Mutations in a minibinder against a Campylobacter concisus Sel1 repeat family protein

Target sequence: MALANFIQEELGDEVQSFAINNTLCNKKYAPGCYNVGWMIERTGGDIGEMMEYYERSCKLGYVGGCARAAWLYEGNFNENRYEQVKKDAKKAKQMRKKACELGDKQSC

Starting binder sequence: MSFDSKLSKEDQLFLIEALYEVAKDKGKEEGNEKAIEIAERGEKEMEKWAEENPGATVSDVIEAYNAIKKKIAQ

Backbone model:
Amino acid sequence: MALANFIQEELGDEVQSFAINNTLCNKKYAPGCYNVGWMIERTGGDIGEMMEYYERSCKLGYVGGCARAAWLYEGNFNENRYEQVKKDAKKAKQMRKKACELGDKQSC
Amino acid sequence: MSFDSKLSKEDQLFLIEALYEVAKDKGKEEGNEKAIEIAERGEKEMEKWAEENPGATVSDVIEAYNAIKKKIAQ
Repeated sequence: MALANFIQEELGDEVQSFAINNTLCNKKYAPGCYNVGWMIERTGGDIGEMMEYYERSCKLGYVGGCARAAWLYEGNFNENRYEQVKKDAKKAKQMRKKACELGDKQSC
Repeated sequence: MSFDSKLSKEDQLFLIEALYEVAKDKGKEEGNEKAIEIAERGEKEMEKWAEENPGATVSDVIEAYNAIKKKIAQ
């Protein structure tokens, strides 16, 4: 369970929760970046921004961001909303490699 | 019972910093000098609270944040 999900539930204010997680992300707290990406995804926001946040969380060392970005770049989704994500097998492989290094054995 | 677990000291400090940064930025954006003052004074009190409350949950931190804000606003 990501820290941002708990923050949103405790605050009851989605706008405040987004701002807090974005601030955490800007301070290079990797789960904060993942949480912003997840909030954009859940609310149907801009797919490009969503991907940017997931990749940033991966670069900062959060396995969840790596796995989610990889899955999206692999293009195996059935949902039309993700069609804006251009398939990129090379990026997906890089994200899976990073996830493996961070402890996600399924990505190995 | 809260659904969250105890925060590491690092995560607790990240959350506290983010709470007060957002509160101060909102006050500045709205031109609300009282809200900025409350946030600035609250941050000092919250730093003391954090030293006394290692391993707090997200719920504990937010509850303390709200209680301190209310106390100062009186």

The site is largely helical, with hydrophobic target residues L3, F6, A19, I20 and L24 alongside polar T23, charged E10 and K27, and a loop tyrosine, Y29. The 74-residue binder meets it with helix 1, helix 3 and an N-terminal loop. All structures and binding effects here are computed, and confirming them would take experiments. Each mutant is made from, and compared with, the best design so far, called the incumbent.

1. Problem: Binder S59, in helix 3, grazes target E10. What does S59→V do? Solution: The modelled interaction gets weaker, and the starting design stays. The mutant cannot be placed reliably, so its contacts are unknown; losing a hydroxyl beside a charged residue may be the cost.

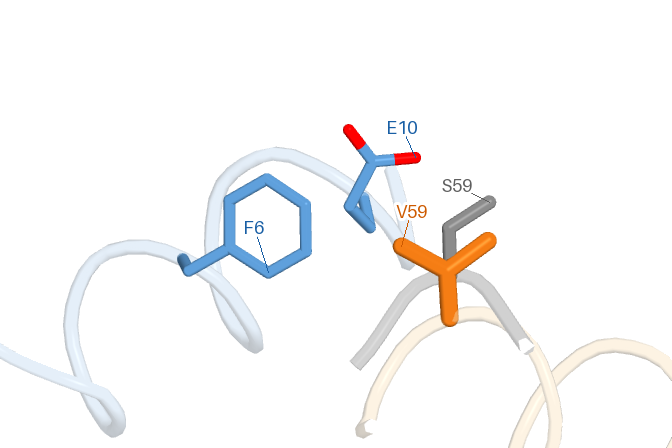
S59→V near target F6 and E10, with the old side chain gray, the new one orange and target residues blue. Here and below, any dashes link polar atoms that lie close in one sampled model; the text goes by what most predictions agree on, which may be fewer bonds.

2. Problem: Binder D4, in the loop, has no consistent target contact. How does D4→E fare? Solution: Computed binding goes down, with no dependable pose. The charge is unchanged, and the contacts do not explain the loss.

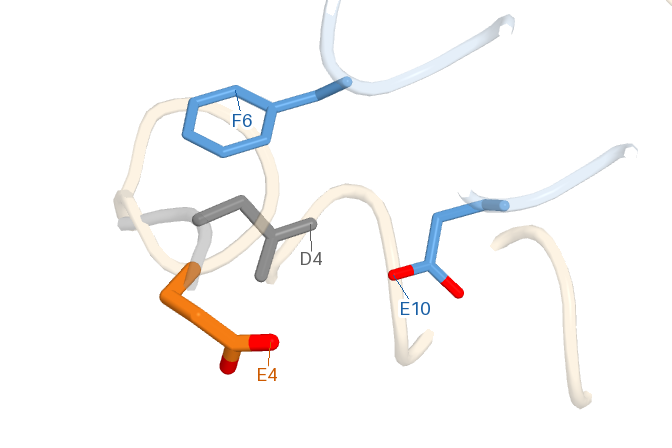
D4→E laid onto the incumbent's pose, near target F6 and E10.

3. Problem: Binder F14, in helix 1, rests against target Y29. What follows from F14→D? Solution: The mutant is a poorer predicted binder. Its placement is uncertain, but a short, charged aspartate probably cannot replace hydrophobic packing against the tyrosine ring.

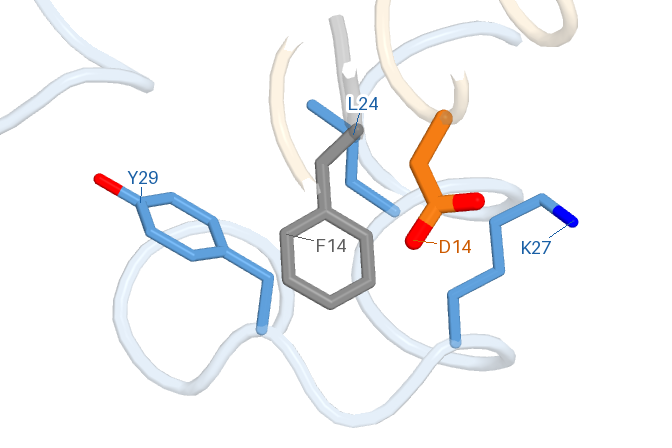
F14→D with target L24, K27 and Y29.

4. Problem: Binder F3, in the loop, touches target F6, while D11 in helix 1 lies against target Y29 and hydrogen-bonds to it. What about F3→I/D11→V? Solution: The pair is predicted to diminish binding. No clear pose emerges. Losing the aromatic ring, the hydrogen bond or both could be responsible.

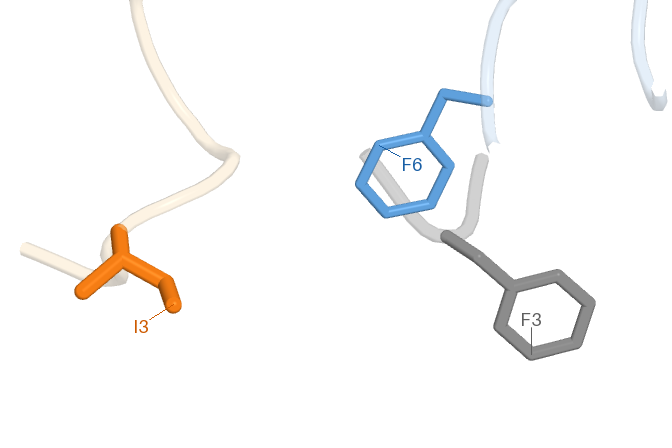
F3→I laid onto the incumbent's pose, beside target F6.

5. Problem: In binder helix 1, E21 touches target T23 and forms a salt bridge with K27, while V22 meets target A19 and I20. How does E21→A/V22→Y compare? Solution: It is inferior by the score and has no settled pose. Alanine cannot keep the salt bridge and tyrosine may crowd the target helix, but their effects cannot be separated.

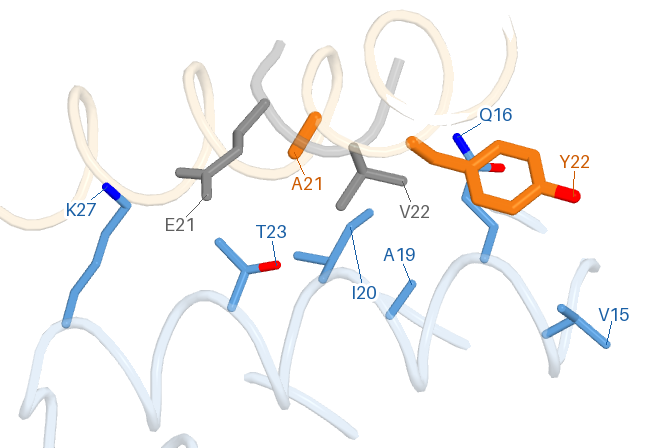
E21→A/V22→Y laid onto the incumbent's pose, near target A19, I20, T23 and K27.

6. Problem: Binder F3 lies against target F6. What does F3→L do alone? Solution: Computed binding goes down, and the starting design remains. The new contacts are unresolved, though leucine plausibly suits the target's ring less well than another aromatic ring does.

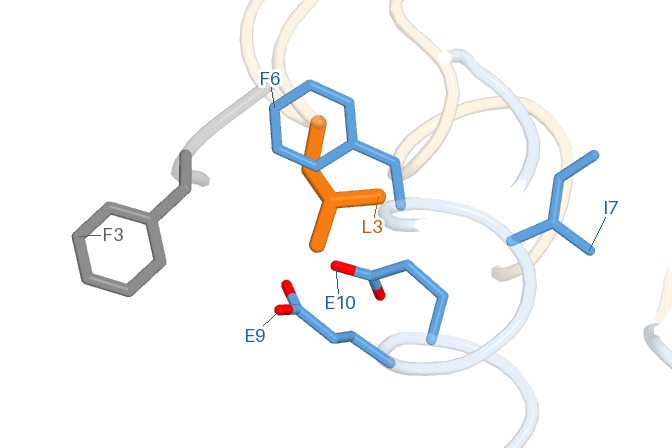
F3→L laid onto the incumbent's pose, near target F6, I7, E9 and E10.

7. Problem: Binder F14 contacts target Y29. What happens with F14→I? Solution: The modelled interaction gets much stronger, making this the incumbent. I14 sits against both target K27 and Y29, although binder D11 loses its hydrogen bond to Y29. A compact hydrophobic side chain seems to fit well between the lysine's carbon chain and the ring.

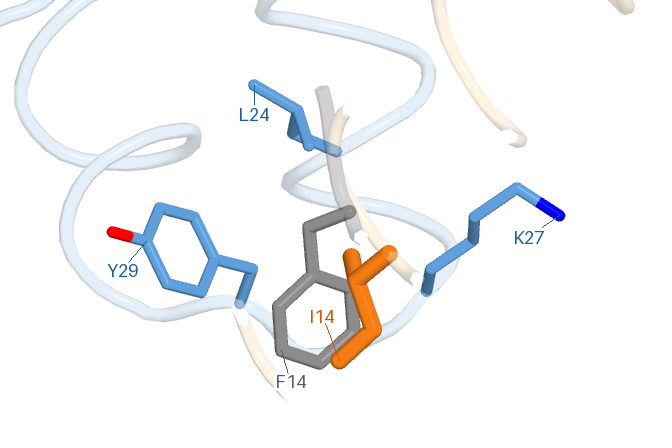
F14→I with target L24, K27 and Y29.

8. Problem: In binder helix 3, E63 has no lasting target contact and N66 only brushes target E10 and L11. What comes of E63→M/N66→K? Solution: The pair is predicted to boost binding, and both are kept. K66 hydrogen-bonds to the backbone of target E10, which M63 grazes; binder V58 and I62 lose contact with target L3 and I7, respectively. A more positive surface may suit acidic E10, though neither mutation is tested alone.

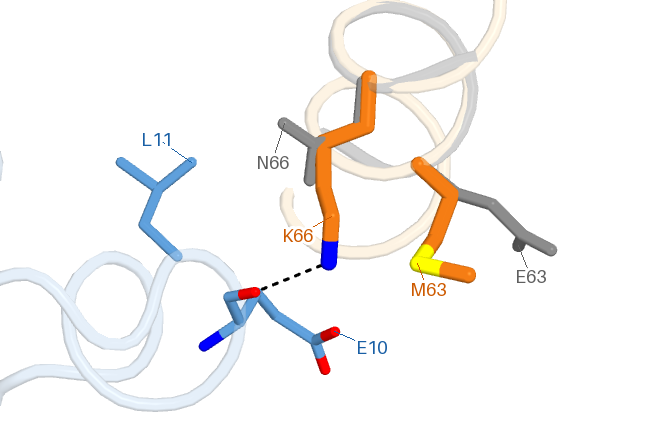
E63→M/N66→K with target E10 and L11.

9. Problem: Binder A18, in helix 1, contacts target T23 and L24. How does A18→L fare? Solution: It is a far poorer predicted binder and is dropped. No reliable pose is found; leucine is probably too large for the gap between the helices.

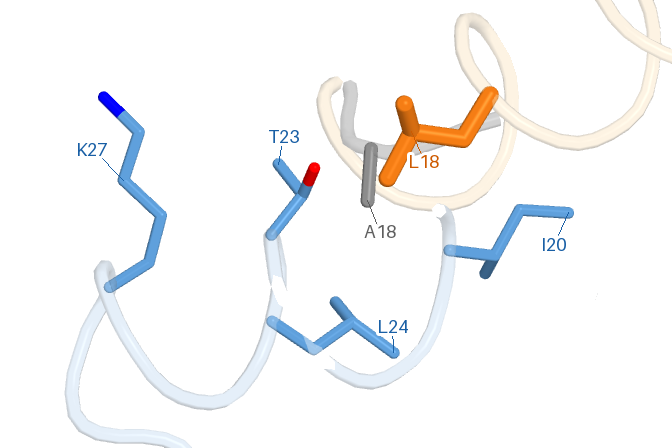
A18→L with target I20, T23, L24 and K27.

10. Problem: Binder S59 now leans on target F6. What does S59→T do? Solution: Computed binding is about unchanged, so S59 stays. T59 keeps the F6 contact, while gains elsewhere, including a salt bridge from binder K66 to target E10, accompany some lost packing. Unlike the similarly shaped valine, threonine retains a hydroxyl, which may explain the tolerance.

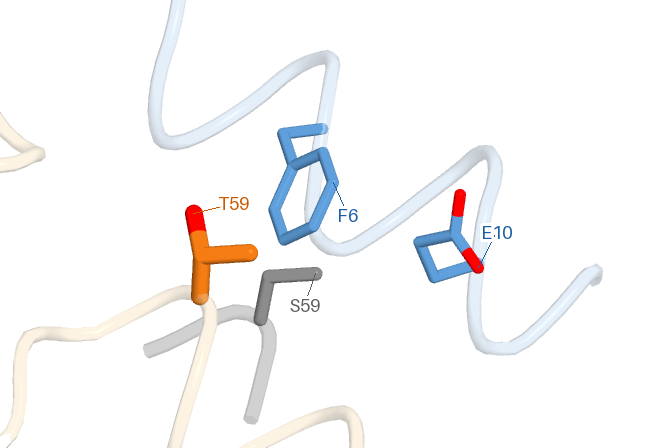
S59→T with target F6 and E10.

11. Problem: Binder V22 meets target A19 and I20, and binder S59 meets target F6. What about V22→L/S59→R? Solution: The modelled interaction gets much weaker, with no trustworthy placement. Both side chains grow, so crowding is plausible at either position.

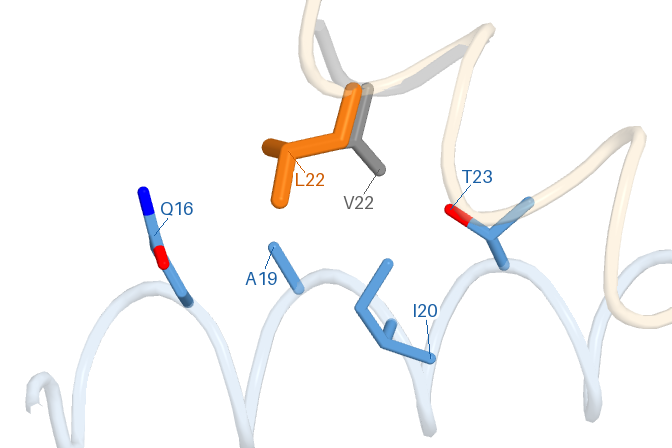
V22→L with target Q16, A19, I20 and T23.

12. Problem: Binder A18 sits against target T23 and L24. What follows from A18→S? Solution: Computed binding goes down sharply. S18 touches and hydrogen-bonds to T23 but leaves L24. The binder shifts, gaining loop contacts while losing others, including its E17 salt bridge to target K27. Together with the leucine result, this suggests that position 18 needs to be both small and nonpolar.

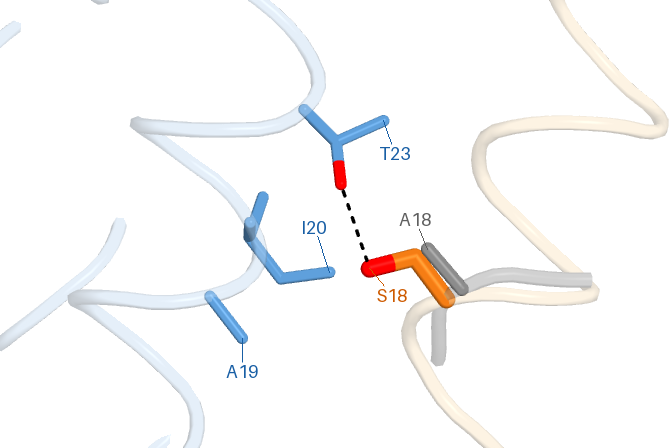
A18→S near target A19, I20 and T23, with the old binder laid onto the new pose.

13. Problem: Binder D4 now touches target F6, and binder A18 touches target T23 and L24. How does D4→W/A18→D compare? Solution: It is far inferior by the score, and its pose is uncertain. Burying a charge at position 18 is a likely cause, but the tryptophan may contribute.

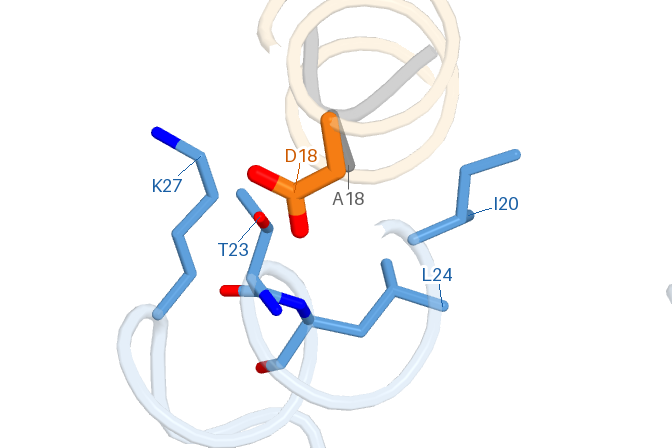
A18→D laid onto the incumbent's pose, near target I20, T23, L24 and K27.

14. Problem: Binder L15, in helix 1, contacts target L24. What happens with L15→W? Solution: This is a far better predicted binder and becomes the incumbent. W15 reaches target I7, L24 and Y29 and hydrogen-bonds to Y29. Binder M1 gains contacts with target P31 and Y62, while target F6 trades binder D4 and V58 for F3. The large indole probably fills space that leucine leaves open.

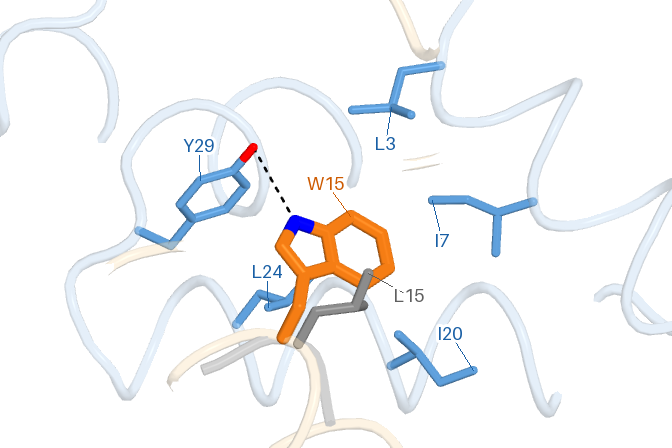
L15→W with target L3, I7, I20, L24 and Y29.

15. Problem: Binder M63 now rests on target E10. What does M63→S do? Solution: Predicted binding holds about level, and M63 stays. S63 makes no persistent contact, and binder I62 loses target L11. Methionine's packing therefore seems to matter little, hinting that the earlier gain comes from adding K66 or removing E63.

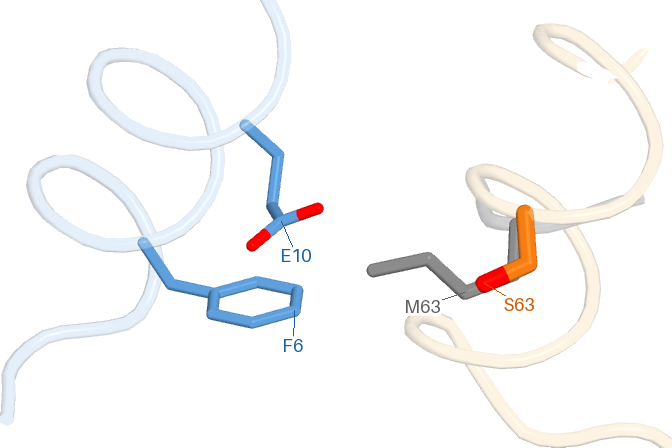
M63→S with target F6 and E10.

16. Problem: Binder E21 touches target T23 and pairs with K27. How does E21→R fare? Solution: It is predicted to diminish binding greatly and is not kept. R21 puts a positive charge near target K27, probably replacing attraction with repulsion. A new salt bridge from binder K26 to target D13 does not appear to compensate.

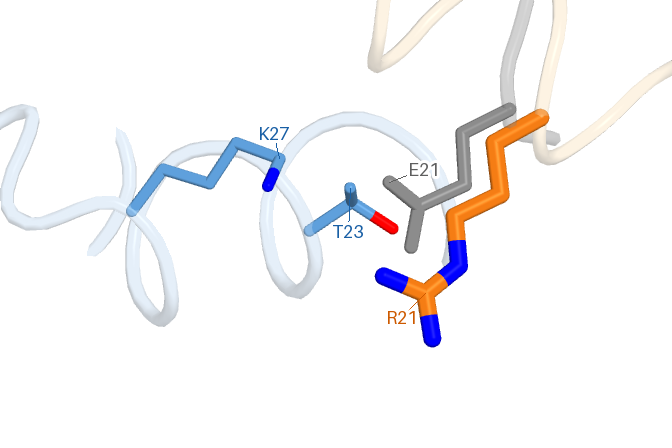
E21→R with target T23 and K27.

17. Problem: Binder I14 now contacts target K27. What comes of I14→Y? Solution: The modelled interaction stays much the same, so I14 remains. Y14 touches target K27 and Y29, and binder W15 gains target L3 and I20, but binder I62 loses target E10 and L11. These changes may cancel, and an aromatic ring is evidently tolerated here.

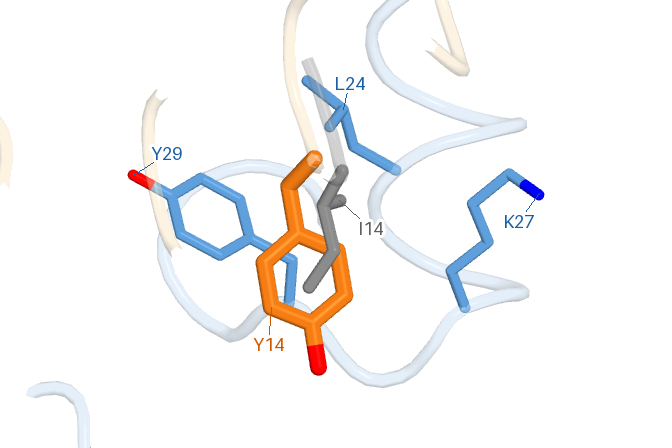
I14→Y with target L24, K27 and Y29.

The best design overall is mutant 14, which carries F14→I/L15→W/E63→M/N66→K. It is a far better predicted binder than the start, with a confidently modelled interface.

Final binder sequence: MSFDSKLSKEDQLIWIEALYEVAKDKGKEEGNEKAIEIAERGEKEMEKWAEENPGATVSDVIMAYKAIKKKIAQ

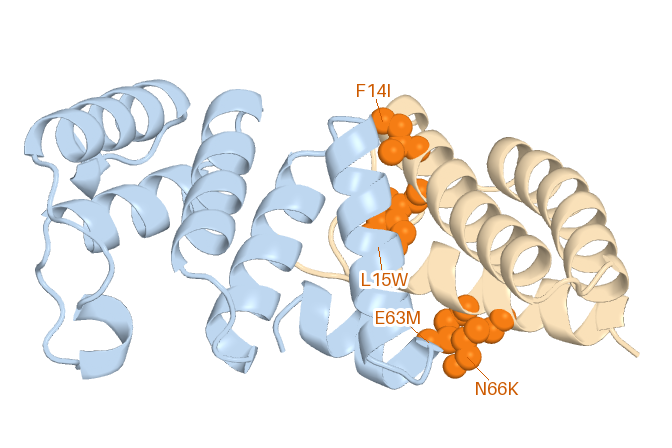
The final complex, with the target pale blue, the binder pale orange and side chains that differ from the start as orange spheres.

On binder helix 1, the predictions favor isoleucine or tyrosine at 14 against target K27, tryptophan at 15 across target I7, L24 and Y29, alanine at 18 against target T23 and L24, and glutamates at 17 and 21 paired with target K27. On helix 3, they favor serine or threonine at 59 beside target F6, hydrophobic I62 across target F6, I7 and L11, and probably lysine at 66, which finally forms a salt bridge with target E10. Binder position 63 accepts methionine or serine, while F3, D4 and V22 appear best retained. The predictions disfavor bulk or polarity at binder position 18, positive charge at 21, aspartate at 14 and valine at 59.